# Minibinder replacements against an Alcanivorax cupin

A tryptophan, with its broad indole ring, stood out at the binding site of this Cupin 2 conserved barrel domain-containing protein from Alcanivorax. The site lay mostly on β-strands and mixed nonpolar side chains with polar and charged ones. All structures were computed, as was every judgment of whether a change helped or hurt binding; nothing was measured.

Target sequence: MALNVTGCSTASHAQHKSAHVTSPDQYRVLLENDQVLVLEMVLEPGESDRPHDHRDETVYFQKGGSLRITLPGGDAMDVTVPDGHVMWHKAWSHQVTNTGSEPVMAIIVEEKP

Starting binder, 78 residues: DEIISEILKKDKNYAVIVQARKEGDKIKVFFLIAFPEDKGRFVIYGFVYREGLTEKEFEELKKEFLKEFEELKKKLKQ

Predicted structure:
């Protein structure tokens, strides 16, 4: 019987692509230990990061603004967040663009499994 | 996995971020103190992560952490 070679294309379960690896111009590591990865995000007006993966995350927006969040498959949402906004989201993948006229700055805390 | 508390103290020159979630009948929480250095980029001055807390333990930890934050803020006001 033929081996199911196409079953090995489970590359869709591929490696976690952290934001600071894919988008080092917008994300830097502030702290990392066995329990968490803490990132700083800065998106200048009009700036986009590249698609990346987050583990369960808490995001604090020191500087809010208008963002476009694009999901795998191309669906996008426009959101506006105020300064000081805190959100939590279960692990997901996305790409983010600053659609506003001010820098957006955030601290991201990702929880490790 | 319910968010049960998000507590934020914000000032021009610092942030305290608290996020707590229920995991079953226990609470998982982190507390983070960050100050911007020149040009508004952050430096982490404090981080606490705890799991398995009761509600009472969480409230006590939160109170202690915020007190420490206020003391740290005074020291950095020079």

Each design was made from, and compared with, the best sequence so far, called the parent.

## A34S

For the A34S variant, we'd expect binding on par with the parent's. Binder A34, in strand 3, only grazed target I107, and serine did the same, so the added hydroxyl probably disturbed little. New contacts elsewhere, including a salt bridge from binder R21 to target D56, brought no net gain, and the parent stayed.

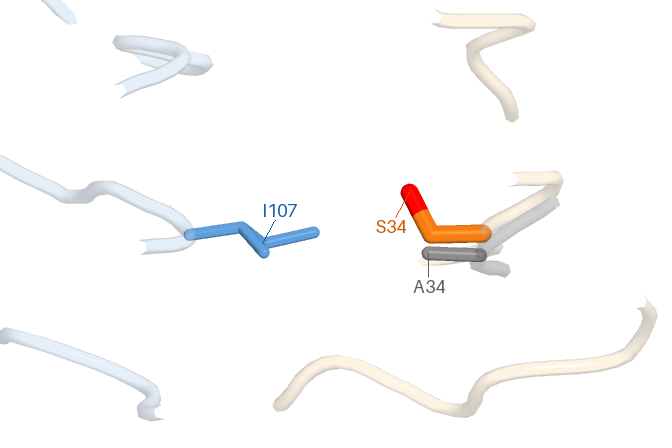
A34S beside target I107, with the old side chain in gray, the new one in orange and the target in blue. Here and below, any dashes link polar atoms that lie close in one sampled model; the text goes by what most predictions agree on, which may be fewer bonds.

## F42M

Relative to the parent, F42M seemed to leave predicted complex formation unaffected. Binder F42, in strand 4, made backbone hydrogen bonds to target R28 and E40 and rested against E40, Q62 and I107. Methionine kept all but the packing with E40, suggesting that a flexible nonpolar chain could stand in for the ring. The parent was unchanged.

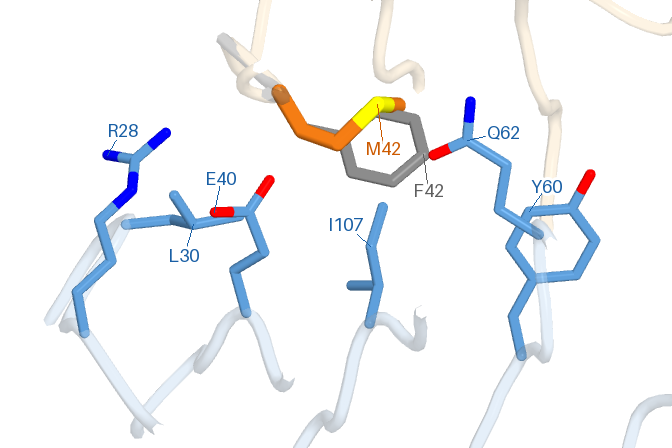
F42M with target R28, E40, Q62 and I107.

## F47V

The sequence containing F47V was predicted to bind the target more loosely. Binder F47, in strand 4, had covered target L31 and V36. The variant could not be placed reliably, but short, β-branched valine may have failed to reach this greasy patch. It was dropped.

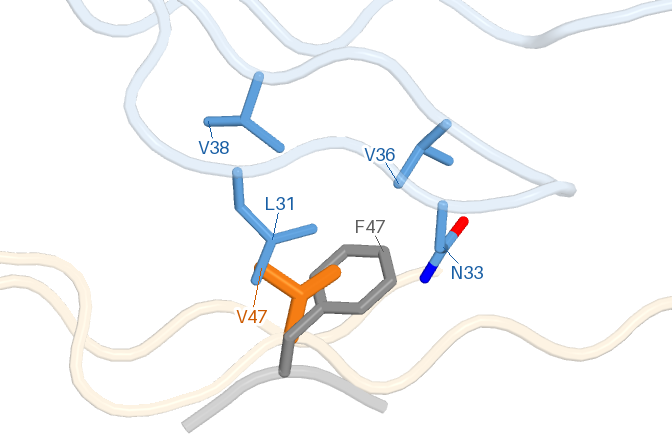
F47V near target L31 and V36.

## R41Q and F42V

Once R41Q and F42V were introduced, the design became a weaker binder in the prediction. In strand 4, binder R41 had formed a salt bridge with target E40 while lying close to the like-charged R28. Glutamine would remove both attraction and repulsion, and valine would offer Q62 and I107 less surface than F42 had. With no dependable model of the complex, and neither replacement tried alone, the cause stayed open. Neither was kept.

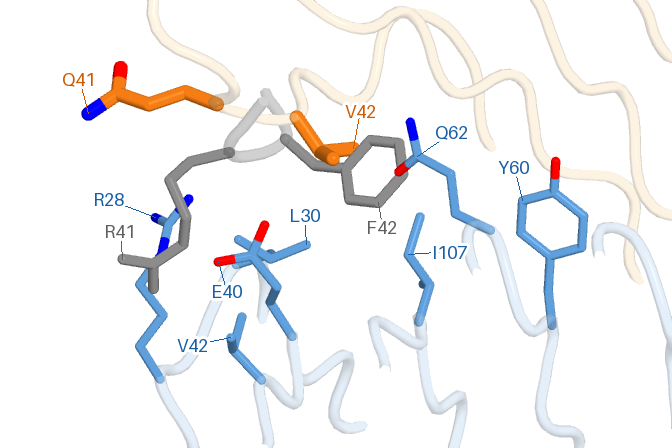
R41Q and F42V with target R28, E40, Q62 and I107.

## F42W

For the F42W variant, we'd expect weaker binding than the parent's. Its position on the target was uncertain. The space by target E40, Q62 and I107 had accepted phenylalanine and methionine, so the indole was perhaps too bulky. The parent stayed.

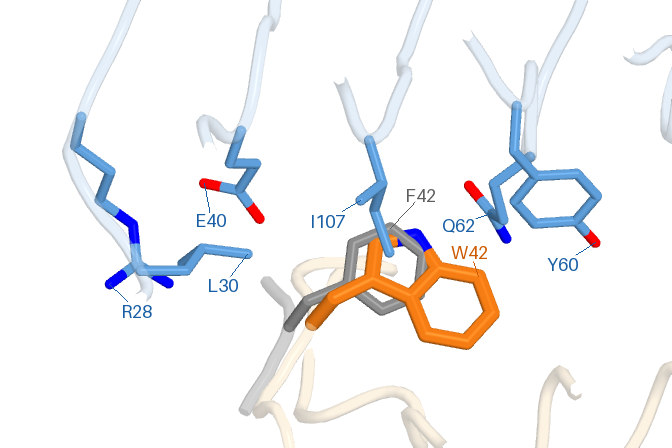
F42W among target E40, Q62 and I107.

## F47I

Relative to the parent, F47I seemed to disfavor complex formation in the calculation, which gave no trustworthy binding geometry. Isoleucine is larger than valine but also branches next to the backbone, a shape that may have suited target L31 and V36 poorly. F47 was retained.

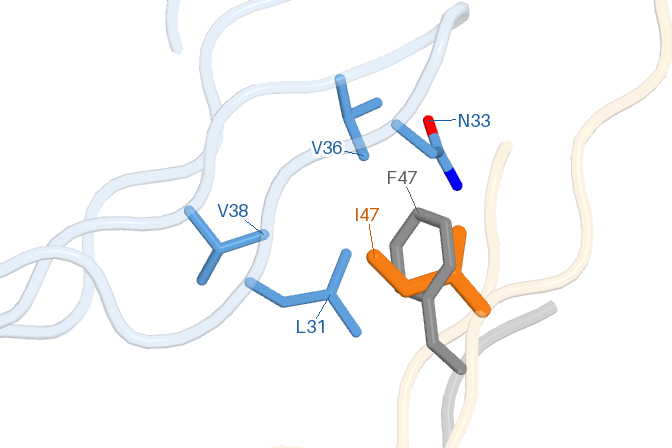
F47I near target L31 and V36.

## I17Y

The sequence containing I17Y was predicted to bind more loosely. Binder I17, in strand 2, had nestled against target Y60 and I107. A long ring with a polar tip might have crowded that spot, though the variant's placement was too doubtful to tell. It was discarded.

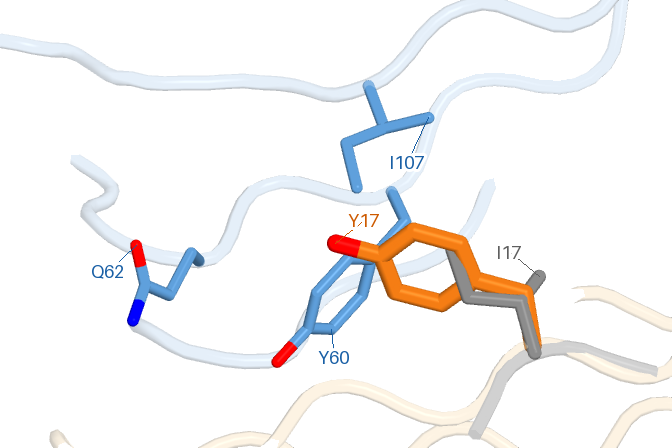
I17Y laid onto the earlier design's pose, with target Y60 and I107.

## K28H

Once K28H was introduced, the design became a weaker binder by prediction. Binder K28, in strand 3, had formed a salt bridge with target E111. Histidine is shorter and mostly neutral, so it probably could not maintain the pairing, but no reliable complex emerged to confirm this. K28 stayed.

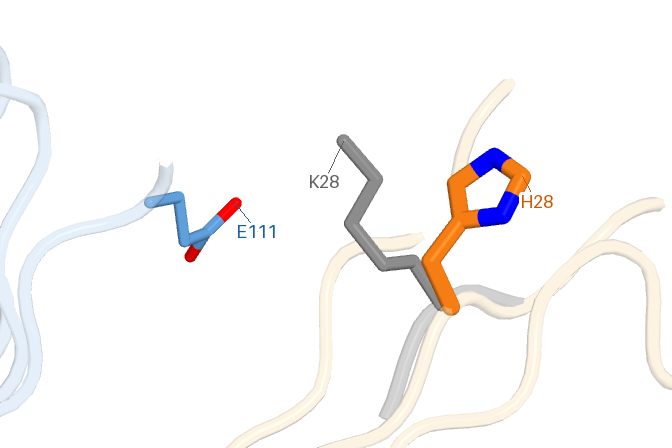
K28H laid onto the earlier design's pose, with target E111.

## S5P and F42M

For the variant with S5P and F42M, we'd expect stronger binding than the parent's. Binder S5, in a loop near the N-terminus, had no lasting contact, whereas proline lay against target M87 and W88. M42 behaved as before. Elsewhere, binder K10 reached target G84, Q19 traded packing for a hydrogen bond with target T58, and R21 paired with target D56.

Since F42M alone had been neutral, the comparison pointed to proline, whose rigid, nonpolar ring suits an indole neighbor, although S5P was never tried without M42. This design became the parent.

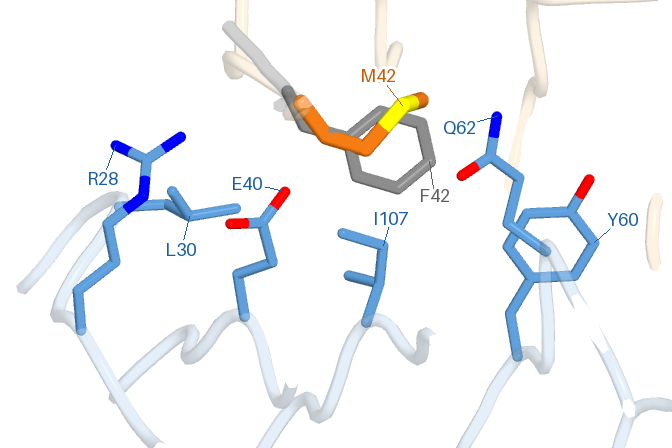
F42M with target R28, E40, Q62 and I107.

## F30L

Relative to the new parent, F30L seemed to disfavor predicted complex formation. Binder F30, in strand 3, spanned target V36 and V109, while leucine touched only V36. The smaller side chain apparently left part of this nonpolar surface bare, and a new contact between binder F47 and target N33 did not compensate. F30 was kept.

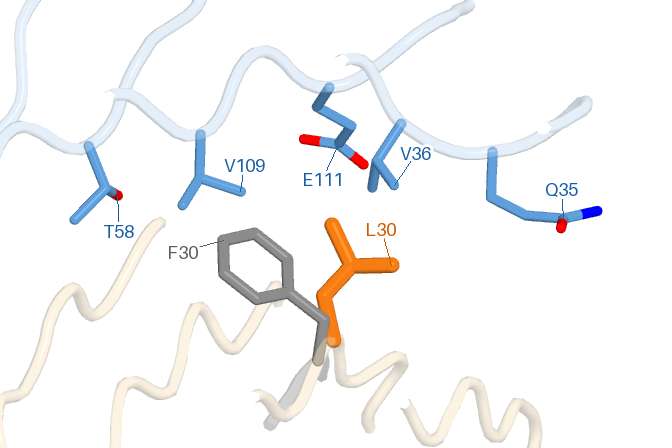
F30L with target V36 and V109.

## K10N

The sequence containing K10N was predicted to bind with essentially unchanged tightness. Binder K10, in strand 1, leaned on target Y60 and G84. Asparagine lost G84 but stayed against Y60 and hydrogen-bonded to it, while binder F30 exchanged target V109 for Q35. Gains and losses may have canceled, and the parent stayed.

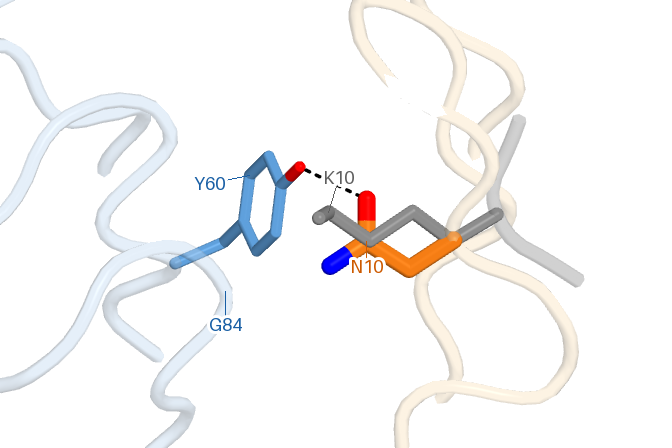
K10N with target Y60 and G84.

## Q19N

Once Q19N was introduced, the design became a weaker binder in the model. From strand 2, binder Q19 hydrogen-bonded to target T58, W88 and E111. Asparagine, shorter by a methylene, reached only T58, and binder F30 moved from target V36 to T58. The amide probably needed glutamine's length, and Q19 was retained.

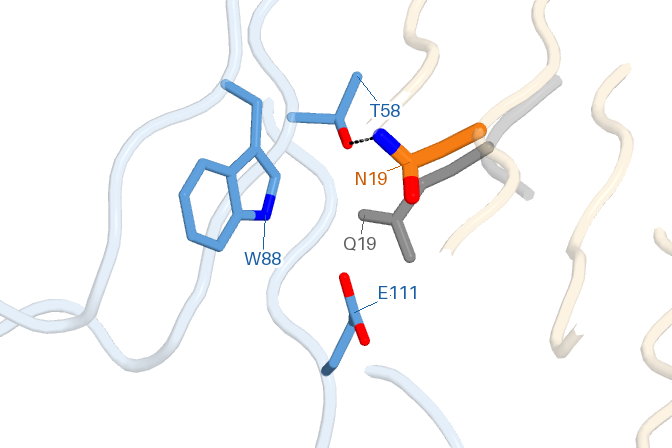
Q19N with target T58, W88 and E111.

## F65V

For the F65V variant, we'd expect stronger binding than the parent's. Position 65 lay in the binder's helix, and neither residue there touched the target consistently, so contacts did not explain the gain. Altered packing within the binder was one possibility. This design became the parent.

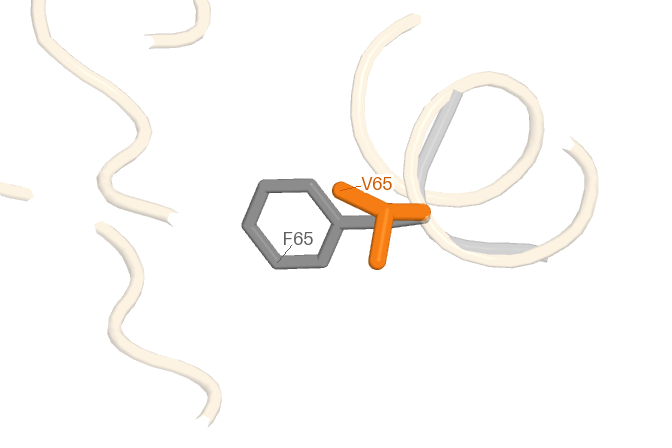
F65V, with no target residue close enough to be drawn.

## P36Y

Relative to the parent, P36Y seemed to strongly favor complex formation in the prediction. Neither proline nor tyrosine at this strand 3 position made a steady target contact, but the surrounding interface changed. Binder P5 gained target T58 and V86, and binder F31 gained target V36. Binder I17 lost target I107, Q19 lost its hydrogen bond to target E111, and R21 lost its salt bridge to target D56.

Proline lacks the backbone NH used in sheet pairing, so replacing it may have let the strand settle differently against the target. Whether tyrosine itself mattered was untested. This design became the parent.

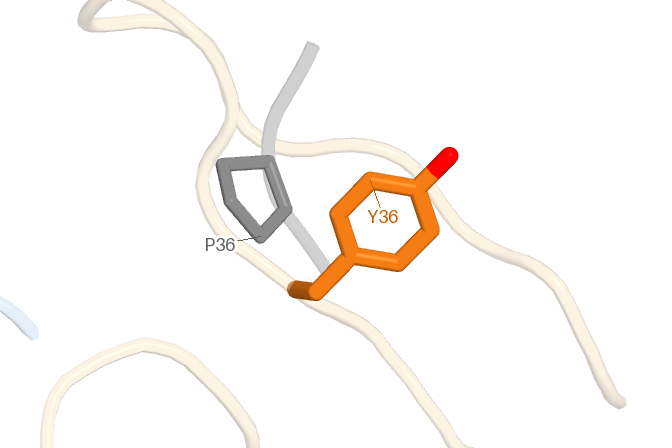
P36Y, with no target residue close enough to be drawn.

## F47Y

The sequence containing F47Y was predicted to bind far more loosely. Binder F47 now covered target L31, N33 and V36, but tyrosine held only L31. Strand 3 also suffered: binder F30, F31 and I33 lost target E111, V36 and V38, respectively, although Q19 regained its bond to E111. The hydroxyl may have been hard to accommodate on this largely nonpolar patch, displacing the ring. F47 stayed.

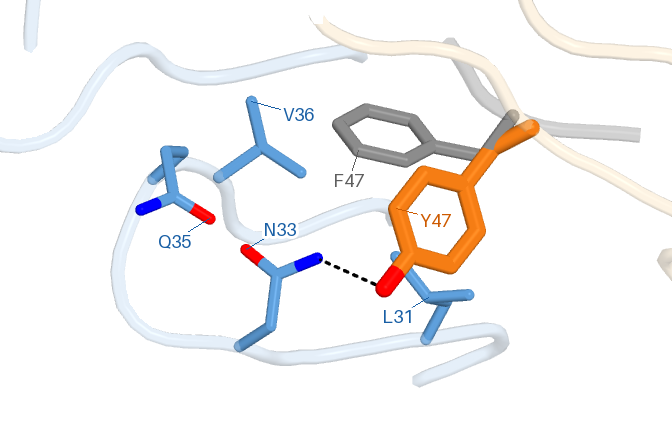
F47Y with target L31, N33 and V36.

## F31I and I33W

Once F31I and I33W were introduced, the design became a much weaker binder by prediction. In strand 3, binder F31 had covered target V36, T58 and V109, and I33 had covered V38 and V109. Neither new residue stayed in touch with the target. Binder P5 lost target T58 and V86, and F35 lost target Y60, while the I17, Q19 and R21 contacts given up with P36Y returned.

Shrinking one side chain and enlarging the other probably spoiled the close fit over the valines, but their effects could not be separated. Both were dropped.

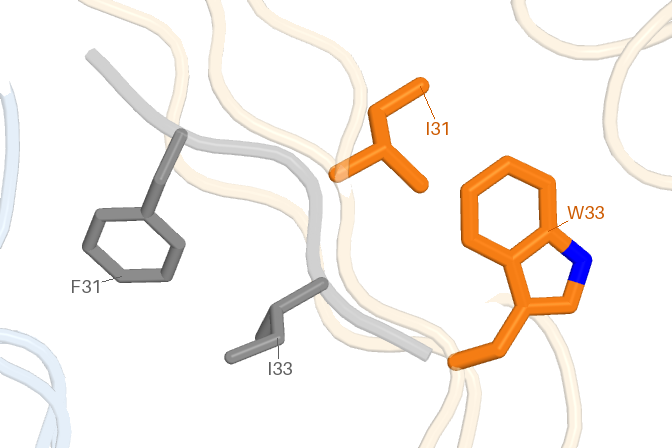
F31I and I33W with the old binder laid onto the new pose, and no target residue close enough to be drawn.

## I17L and F47L

For the variant with I17L and F47L, we'd expect binding on par with the parent's. Binder L17 met target Y60 as isoleucine had. L47 lost target N33 but kept L31 and V36. Leucine branches farther from the backbone than valine or isoleucine and has no hydroxyl, which might explain its tolerance at 47, though those β-branched residues were tried in an earlier parent. The pair was not adopted.

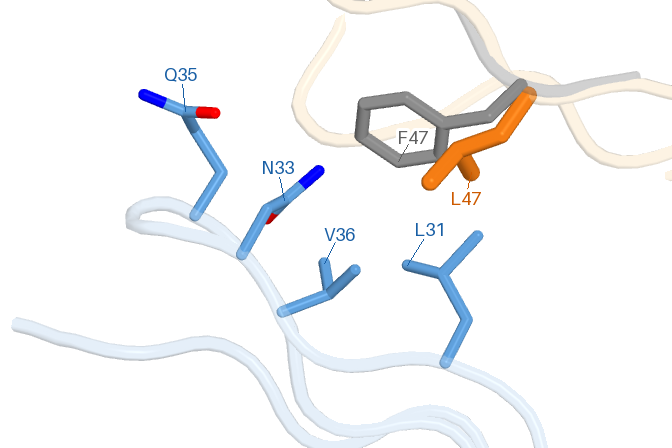
F47L with target L31, N33 and V36.

## R21Y and F47L

Relative to the parent, R21Y with F47L seemed to disfavor predicted complex formation. Binder R21, in strand 2, had formed a salt bridge with target E111, and tyrosine offered only a hydrogen bond. L47 again lost target N33. As F47L had been tolerated beside I17L, the missing charge was a plausible cause, but R21Y was not tried alone. The parent stayed.

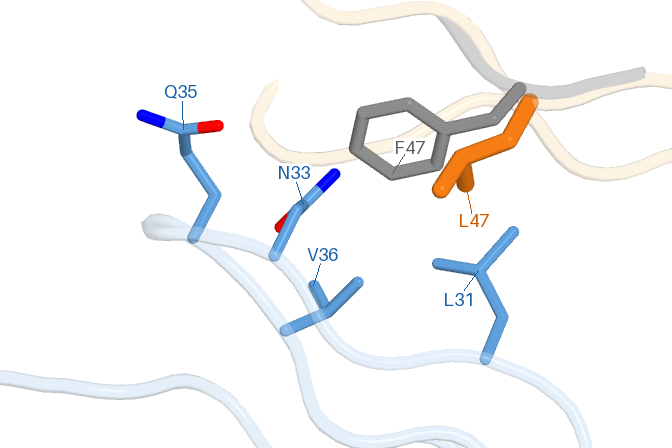
F47L with target L31, N33 and V36.

## The final design

The best design carried S5P, P36Y, F42M and F65V. It was predicted to bind far better than the start, with a confidently modelled interface.

Final sequence: DEIIPEILKKDKNYAVIVQARKEGDKIKVFFLIAFYEDKGRMVIYGFVYREGLTEKEFEELKKEVLKEFEELKKKLKQ

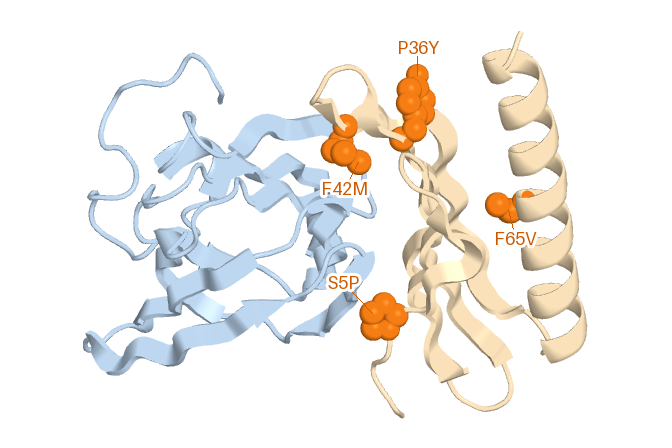
The final complex, with the target in pale blue, the binder in pale orange and the side chains that differ from the start as orange spheres.

## What the target wants from a binder

The predictions favored close nonpolar cover of the target's strands. Binder F31 and I33 lay over target V36, V38 and V109, and F35 over Y60 and I107. Target L31 and V36 were suited by phenylalanine at binder 47, with leucine tolerated alongside I17L. Target Y60 accepted isoleucine or leucine at 17, and W88 suited proline at 5. At 42, methionine or phenylalanine fitted beside target Q62 and I107 while the backbone bonded to R28 and E40.

Among polar contacts, the predictions favored glutamine at 19 near target T58 and positive charge near E111, supplied in the final design by R21. Binder E37 also paired with target K63, though it was never varied.

The models disfavored valine, isoleucine or tyrosine at 47, tryptophan at 42, tyrosine at 17, histidine at 28, shorter side chains at 19 or 30, and F31I with I33W. They also favored tyrosine over proline at 36 and valine over phenylalanine at 65, so positions that never steadily touched the target deserved attention too.